Antibody Fv variants against a bacterial anti-sigma factor antagonist

The target was a bacterial anti-sigma factor antagonist, or possibly one domain of it, with this sequence: MDLNLKKSGNAVIIYLAGRLDVHLSADIEKEINKLINTEPDSHFVLNLKDVEYMSSSGLRIFVSTMRILKEKKRKLVLCNMNSAVKKIFEVVELTDMFDIFNSEAEALEFLKNF

The site comprised helix residues K70, E90, T95, D96, M97, E106, E109, F110 and N113, strand residues K75, D99 and F101, and loop residues E93, F98, N102 and F114.

The binder was an antibody Fv of 223 residues, which started as: VH: QVQLQESGPGLVKPSETLSLTCTVSGFSVSDRKLHWVRQAPGKGLEWLGVISLDESATYNTPFTSRLTISVDTSKNQFSLKLSSVTAADTAVYYCARLRKNALDHWGQGTLVTVSS VL: EIVLTQSPDFQSVTPKEKVTITCRASQSVLNSLHWYQQKPDQSPKLLIKHTSDLESGIPSRFSGSGSGTDFTLTINSLEAEDAATYYCQQSESFRKTFGQGTKLEIK

Binder residues carry the prefix H: for the heavy chain or L: for the light chain, and target residues have no prefix. Numbering is sequential along each chain. All structures and binding effects described here came from computation, and none was measured. Each step was compared with the parent sequence, meaning the best design up to that point.

Step 1 made the edit L:F94→R in CDR-L3. The phenylalanine lay against F101, E106, E109 and F110, and its backbone hydrogen-bonded to E106. The predicted outcome for engagement of the target was a large loss, and the edit was dropped. The variant could not be placed reliably on the target. Arginine might seem suited to the nearby glutamates, but its charge probably could not make up for a ring nestled against the target's phenylalanines.

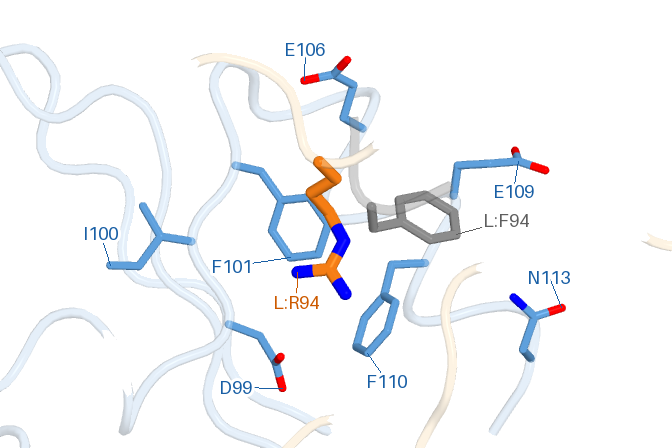
L:F94→R is shown near F101, E106, E109 and F110, with the old side chain gray, the new one orange and target residues blue. Here and below, any dashes link polar atoms that lie close in one sampled model; the text follows the consensus of the predictions, so the two can differ.

Step 2 combined H:R99→K and H:N101→K in CDR-H3. The arginine only grazed E93 and D96, while the asparagine made a backbone hydrogen bond to D96. Our calculations indicated that the pair was roughly neutral toward complex formation, so the parent sequence stayed. Both lysines made only marginal contact with D96, and elsewhere H:L53 settled against M97. That added packing may have offset the lost hydrogen bond.

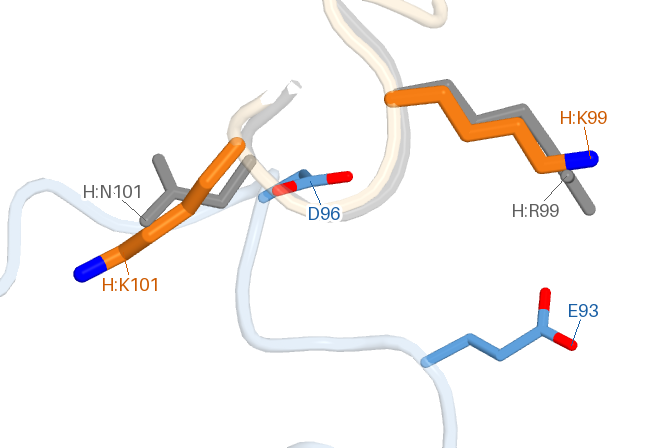
H:R99→K and H:N101→K are shown with E93 and D96.

Step 3 introduced H:D54→Y in CDR-H2, where the aspartate rested against K70 and formed a salt bridge with K75. With tyrosine in place, the target was predicted to be engaged worse than by the parent sequence, and the edit was set aside. No dependable bound structure emerged. The likely cost was the removal of a negative charge from beside the target's lysines.

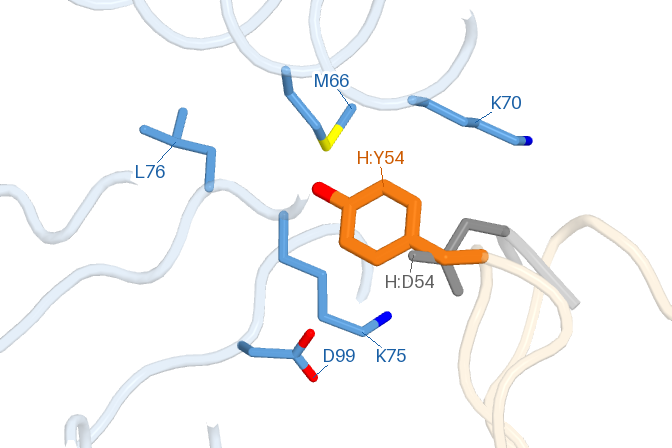
H:D54→Y is shown with M66, K70, K75, L76 and D99.

Step 4 tried H:D54→L, replacing the same partner of K70 and K75 with an aliphatic side chain. The variant showed greatly reduced binding in the calculations and was not kept. Its position on the target was uncertain. Leucine branches at the same carbon as aspartate but has no charge, which suggested that similar shape was not enough here.

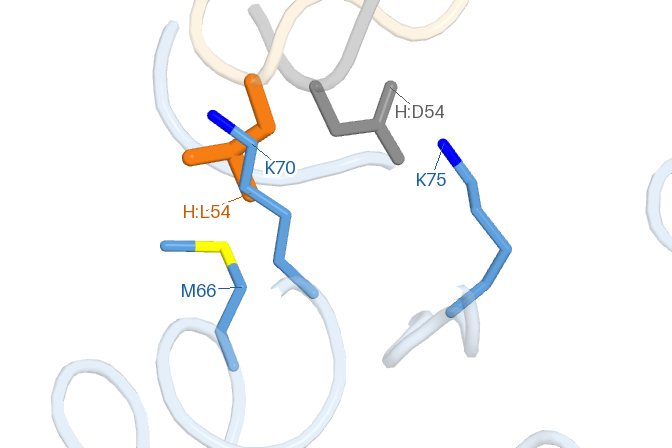
H:D54→L is shown with M66, K70 and K75.

Step 5 made the edit L:F94→H, changing the ring that sat against F101, E106, E109 and F110. The computed outcome for target engagement was a large loss, leaving the parent sequence unchanged. There was no trustworthy model of the new contacts. Histidine is aromatic, but it is smaller and more polar than phenylalanine and probably covered this nonpolar patch poorly.

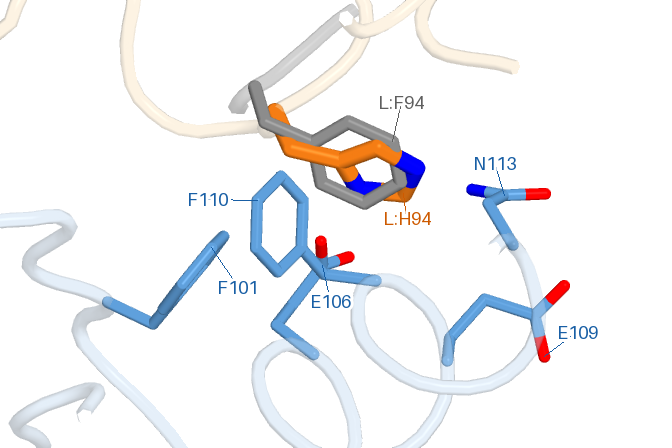
L:F94→H is shown with F101, E106, E109, F110 and N113.

Step 6 paired H:K100→N with L:F94→Y. The lysine, in CDR-H3, hydrogen-bonded to D96 through its backbone, and the phenylalanine occupied the patch around F101 and F110. Our calculations indicated little net effect on complex formation, and neither edit was carried forward. H:N100 kept the bond to D96, as a backbone contact can when the side chain changes. L:Y94 lay against E109, F110 and N113 and hydrogen-bonded to N113, but gave up F101 and E106. Elsewhere, H:L53 gained contact with M97 and L:R95 lost its salt bridge with E109. A large aromatic ring appeared to preserve enough packing, at least in this combination.

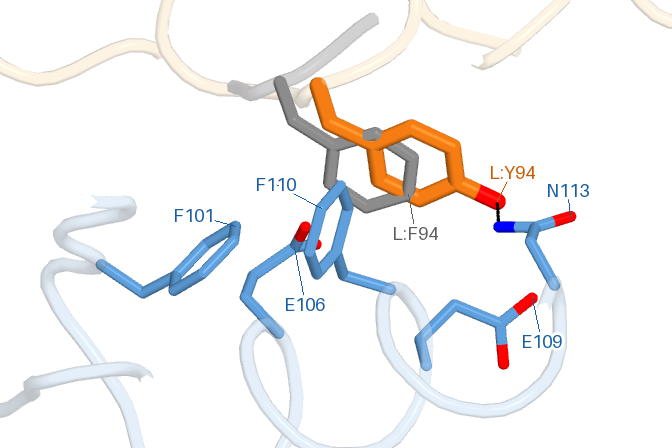
L:F94→Y is shown with F101, E106, E109, F110 and N113.

Step 7 combined H:L53→Y in CDR-H2 with H:R99→Y. The leucine only brushed K70 and D96, as the arginine did E93 and D96. With both tyrosines in place, the target was predicted to be engaged about as well as by the parent sequence, which was retained. H:Y53 made a backbone hydrogen bond to K70, packed against M97 and hydrogen-bonded to the M97 backbone. H:Y99 remained at the fringe of E93 and D96. The contacts did not explain why these additions brought no net gain.

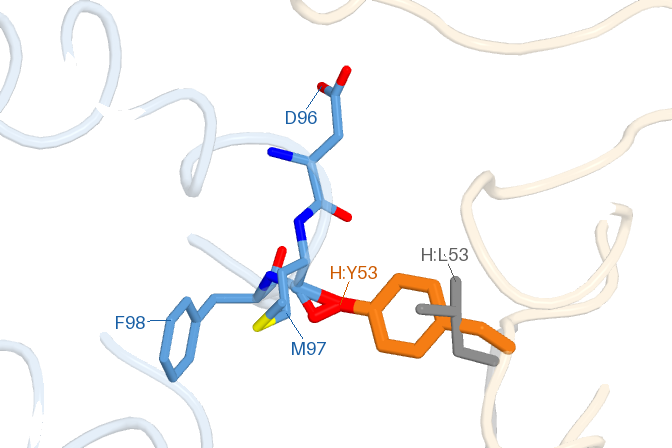
H:L53→Y is shown with D96, M97 and F98.

Step 8 introduced H:D54→T, putting a small polar residue where aspartate met K70 and K75. The variant showed sharply reduced predicted binding and was discarded. No bound arrangement could be assigned with confidence. Threonine, like tyrosine and leucine, cannot form the salt bridge, so lost charge was the simplest explanation for all three, though it did not explain why tyrosine cost less.

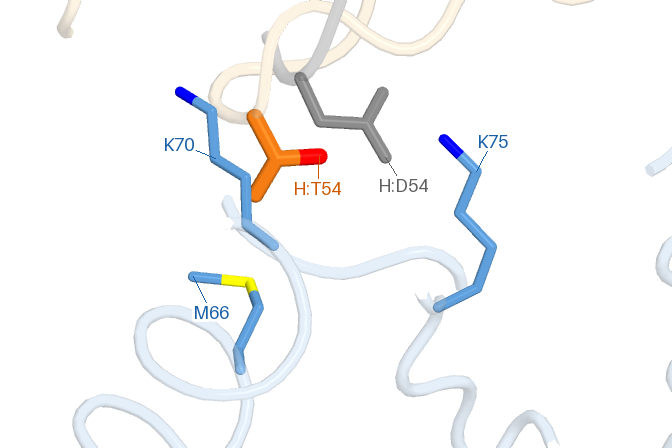
H:D54→T is shown with M66, K70 and K75.

Step 9 made the edit L:E92→N in CDR-L3, where the glutamate packed against N102 and hydrogen-bonded to it. The predicted outcome for engagement of the target was an improvement, and this variant became the parent sequence. L:N92 kept the hydrogen bond without the packing. Since no contact was added, the benefit may have come from removing a negative charge facing a largely acidic site.

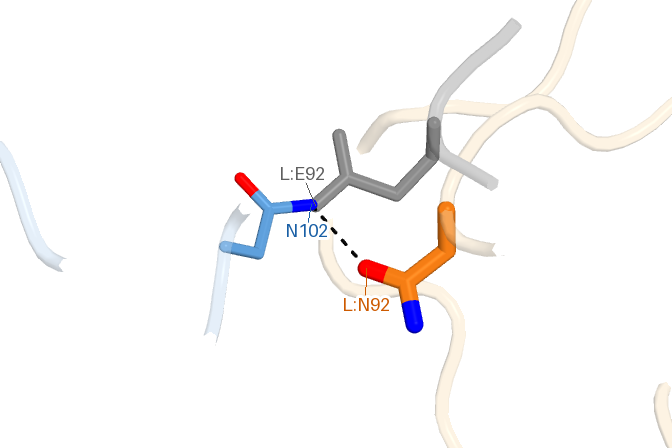
L:E92→N is shown with N102.

Step 10 tried H:T58→S in CDR-H2. The threonine made only glancing contact with F110, N113 and F114. Our calculations indicated that the edit strongly disfavored complex formation, and it was dropped. The variant had no reliably modelled position on the target. Losing a methyl group may have reduced nonpolar cover near the phenylalanines, although such light contacts hardly accounted for the size of the effect.

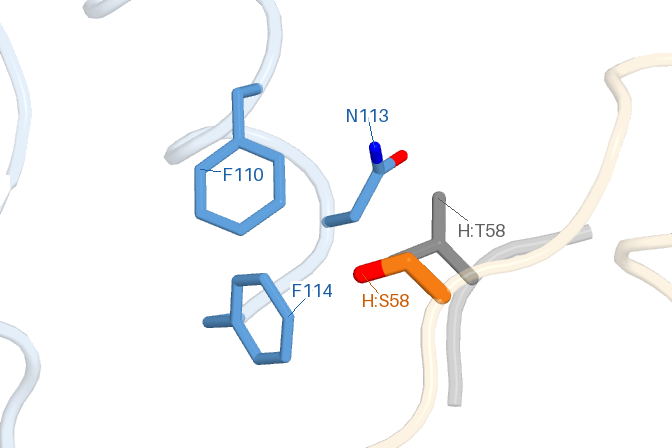
H:T58→S is shown with F110, N113 and F114.

Step 11 introduced L:F94→K. In the current parent sequence, the ring lay against E109, F110 and N113. With lysine in place, the target was predicted to be engaged far worse, so phenylalanine stayed. The new contacts could not be established. As with arginine, a flexible, positively charged chain seemed a poor substitute for the ring, despite the neighboring E109.

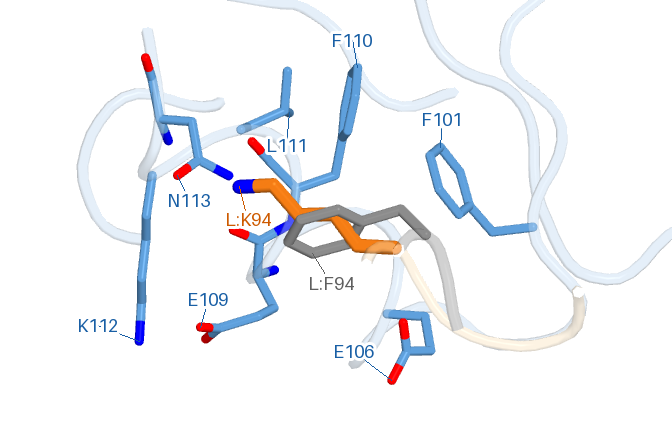
L:F94→K is laid onto the earlier design's pose, with target residues including F101, E109, F110 and N113.

Step 12 made the edit H:A57→I in CDR-H2, where the alanine scarcely reached F114. The variant showed reduced binding in the calculations and was not kept. Isoleucine was just as peripheral to F114, so the contacts offered no explanation. A bulky, branched side chain might have disturbed the loop's shape.

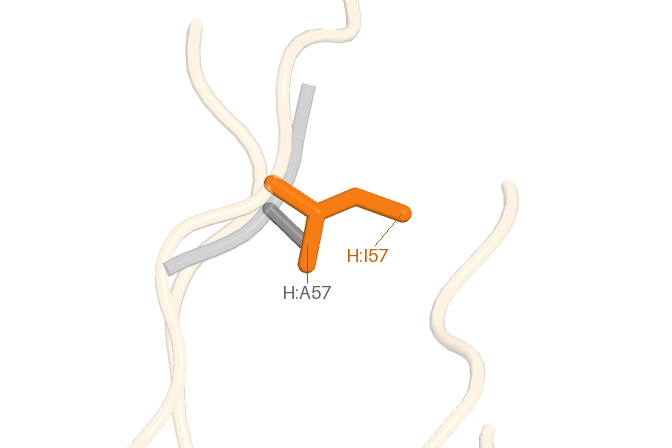
H:A57→I is shown with no target residue close enough to be drawn.

Step 13 combined H:T58→L with H:K100→R. The threonine skimmed F110, N113 and F114, and the lysine's backbone hydrogen-bonded to D96. The computed outcome for target engagement was an improvement, and both edits entered the parent sequence. H:L58 now packed against F110, N113 and F114, while H:R100 kept the backbone bond. A longer nonpolar side chain plausibly filled space that threonine and serine could not, but neither edit was tested alone, so the gain belonged to the pair.

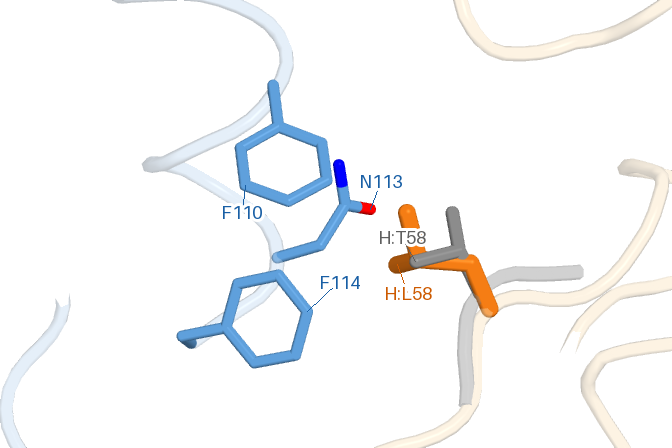
H:T58→L is shown with F110, N113 and F114.

Step 14 tried H:K33→N in CDR-H1. The lysine formed a salt bridge with D99 and a hydrogen bond to the backbone of F98. Our calculations indicated that the edit strongly disfavored complex formation, and it was rejected. H:N33 lost both interactions and was left only faintly in contact with D99. Asparagine probably lacked both the reach and the positive charge that this position called for.

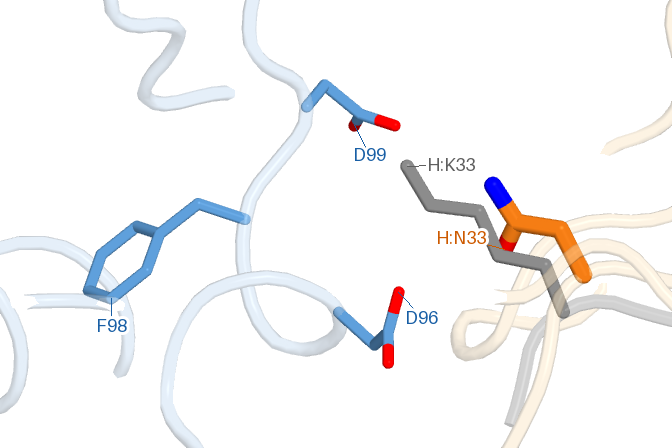
H:K33→N is shown with D96, F98 and D99.

Step 15 paired H:L53→M with L:R95→P. In this parent sequence the leucine rested against M97, while the arginine, in CDR-L3, only grazed E109 and N113. With both edits in place, predicted engagement was far worse than for the parent sequence, and neither was kept. The complex could not be modelled with confidence. Proline restricts the backbone and could have displaced the adjacent L:F94, but an effect of the methionine could not be excluded.

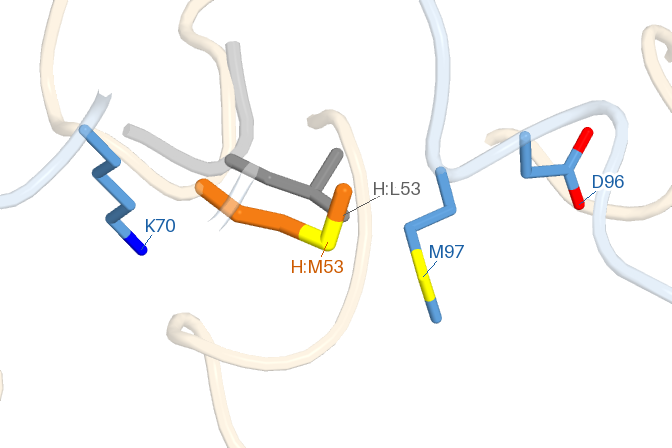
H:L53→M is shown with K70, D96 and M97.

Step 16 introduced L:L30→S in CDR-L1, where the leucine lay against N102. The variant showed greatly improved predicted binding and became the parent sequence. L:S30 still packed against N102, so that contact alone did not explain the gain. A small hydroxyl-bearing side chain may have suited this polar neighbor better than a bulky hydrophobic one.

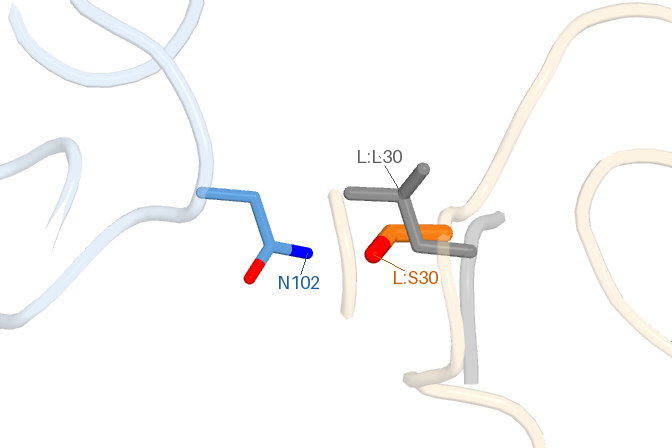
L:L30→S is shown with N102.

The best design overall came from step 16 and carried H:T58→L, H:K100→R, L:L30→S and L:E92→N. It was predicted to bind far better than the starting design, and its interface was modelled with confidence. Its sequence was: VH: QVQLQESGPGLVKPSETLSLTCTVSGFSVSDRKLHWVRQAPGKGLEWLGVISLDESALYNTPFTSRLTISVDTSKNQFSLKLSSVTAADTAVYYCARLRRNALDHWGQGTLVTVSS VL: EIVLTQSPDFQSVTPKEKVTITCRASQSVSNSLHWYQQKPDQSPKLLIKHTSDLESGIPSRFSGSGSGTDFTLTINSLEAEDAATYYCQQSNSFRKTFGQGTKLEIK

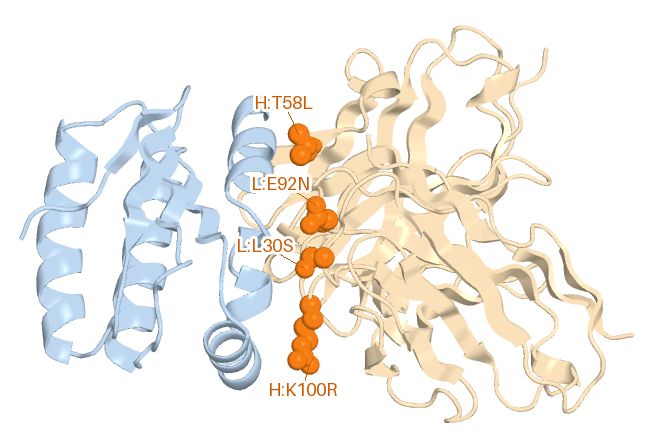
The whole final complex is shown with the target pale blue, the binder pale orange and side chains that differ from the start as orange spheres.

Taken together, the predictions favored a binder that matched the target's charges at specific points. H:K33 supplied a long, positive side chain for D99, and H:D54 a negative one for K75, beside K70. In the final model H:S56 also hydrogen-bonded to K75, H:R99 formed a salt bridge with E93, and H:R100 lay against E90 while its backbone bonded to D96. Those CDR-H3 positions had tolerated other side chains in paired edits.

The predictions also favored nonpolar cover for the target's phenylalanines, with the large aromatic ring of L:F94 against F101, E109 and F110, and H:L58, introduced together with H:R100, against F110, N113 and F114. Around N102 they favored small, neutral, polar residues, as in L:S30 and L:N92. The changes to avoid were removing the charge of H:K33 or H:D54, replacing L:F94 with a basic residue or histidine, shrinking H:T58 to serine, enlarging H:A57 to isoleucine, and combining H:L53→M with L:R95→P.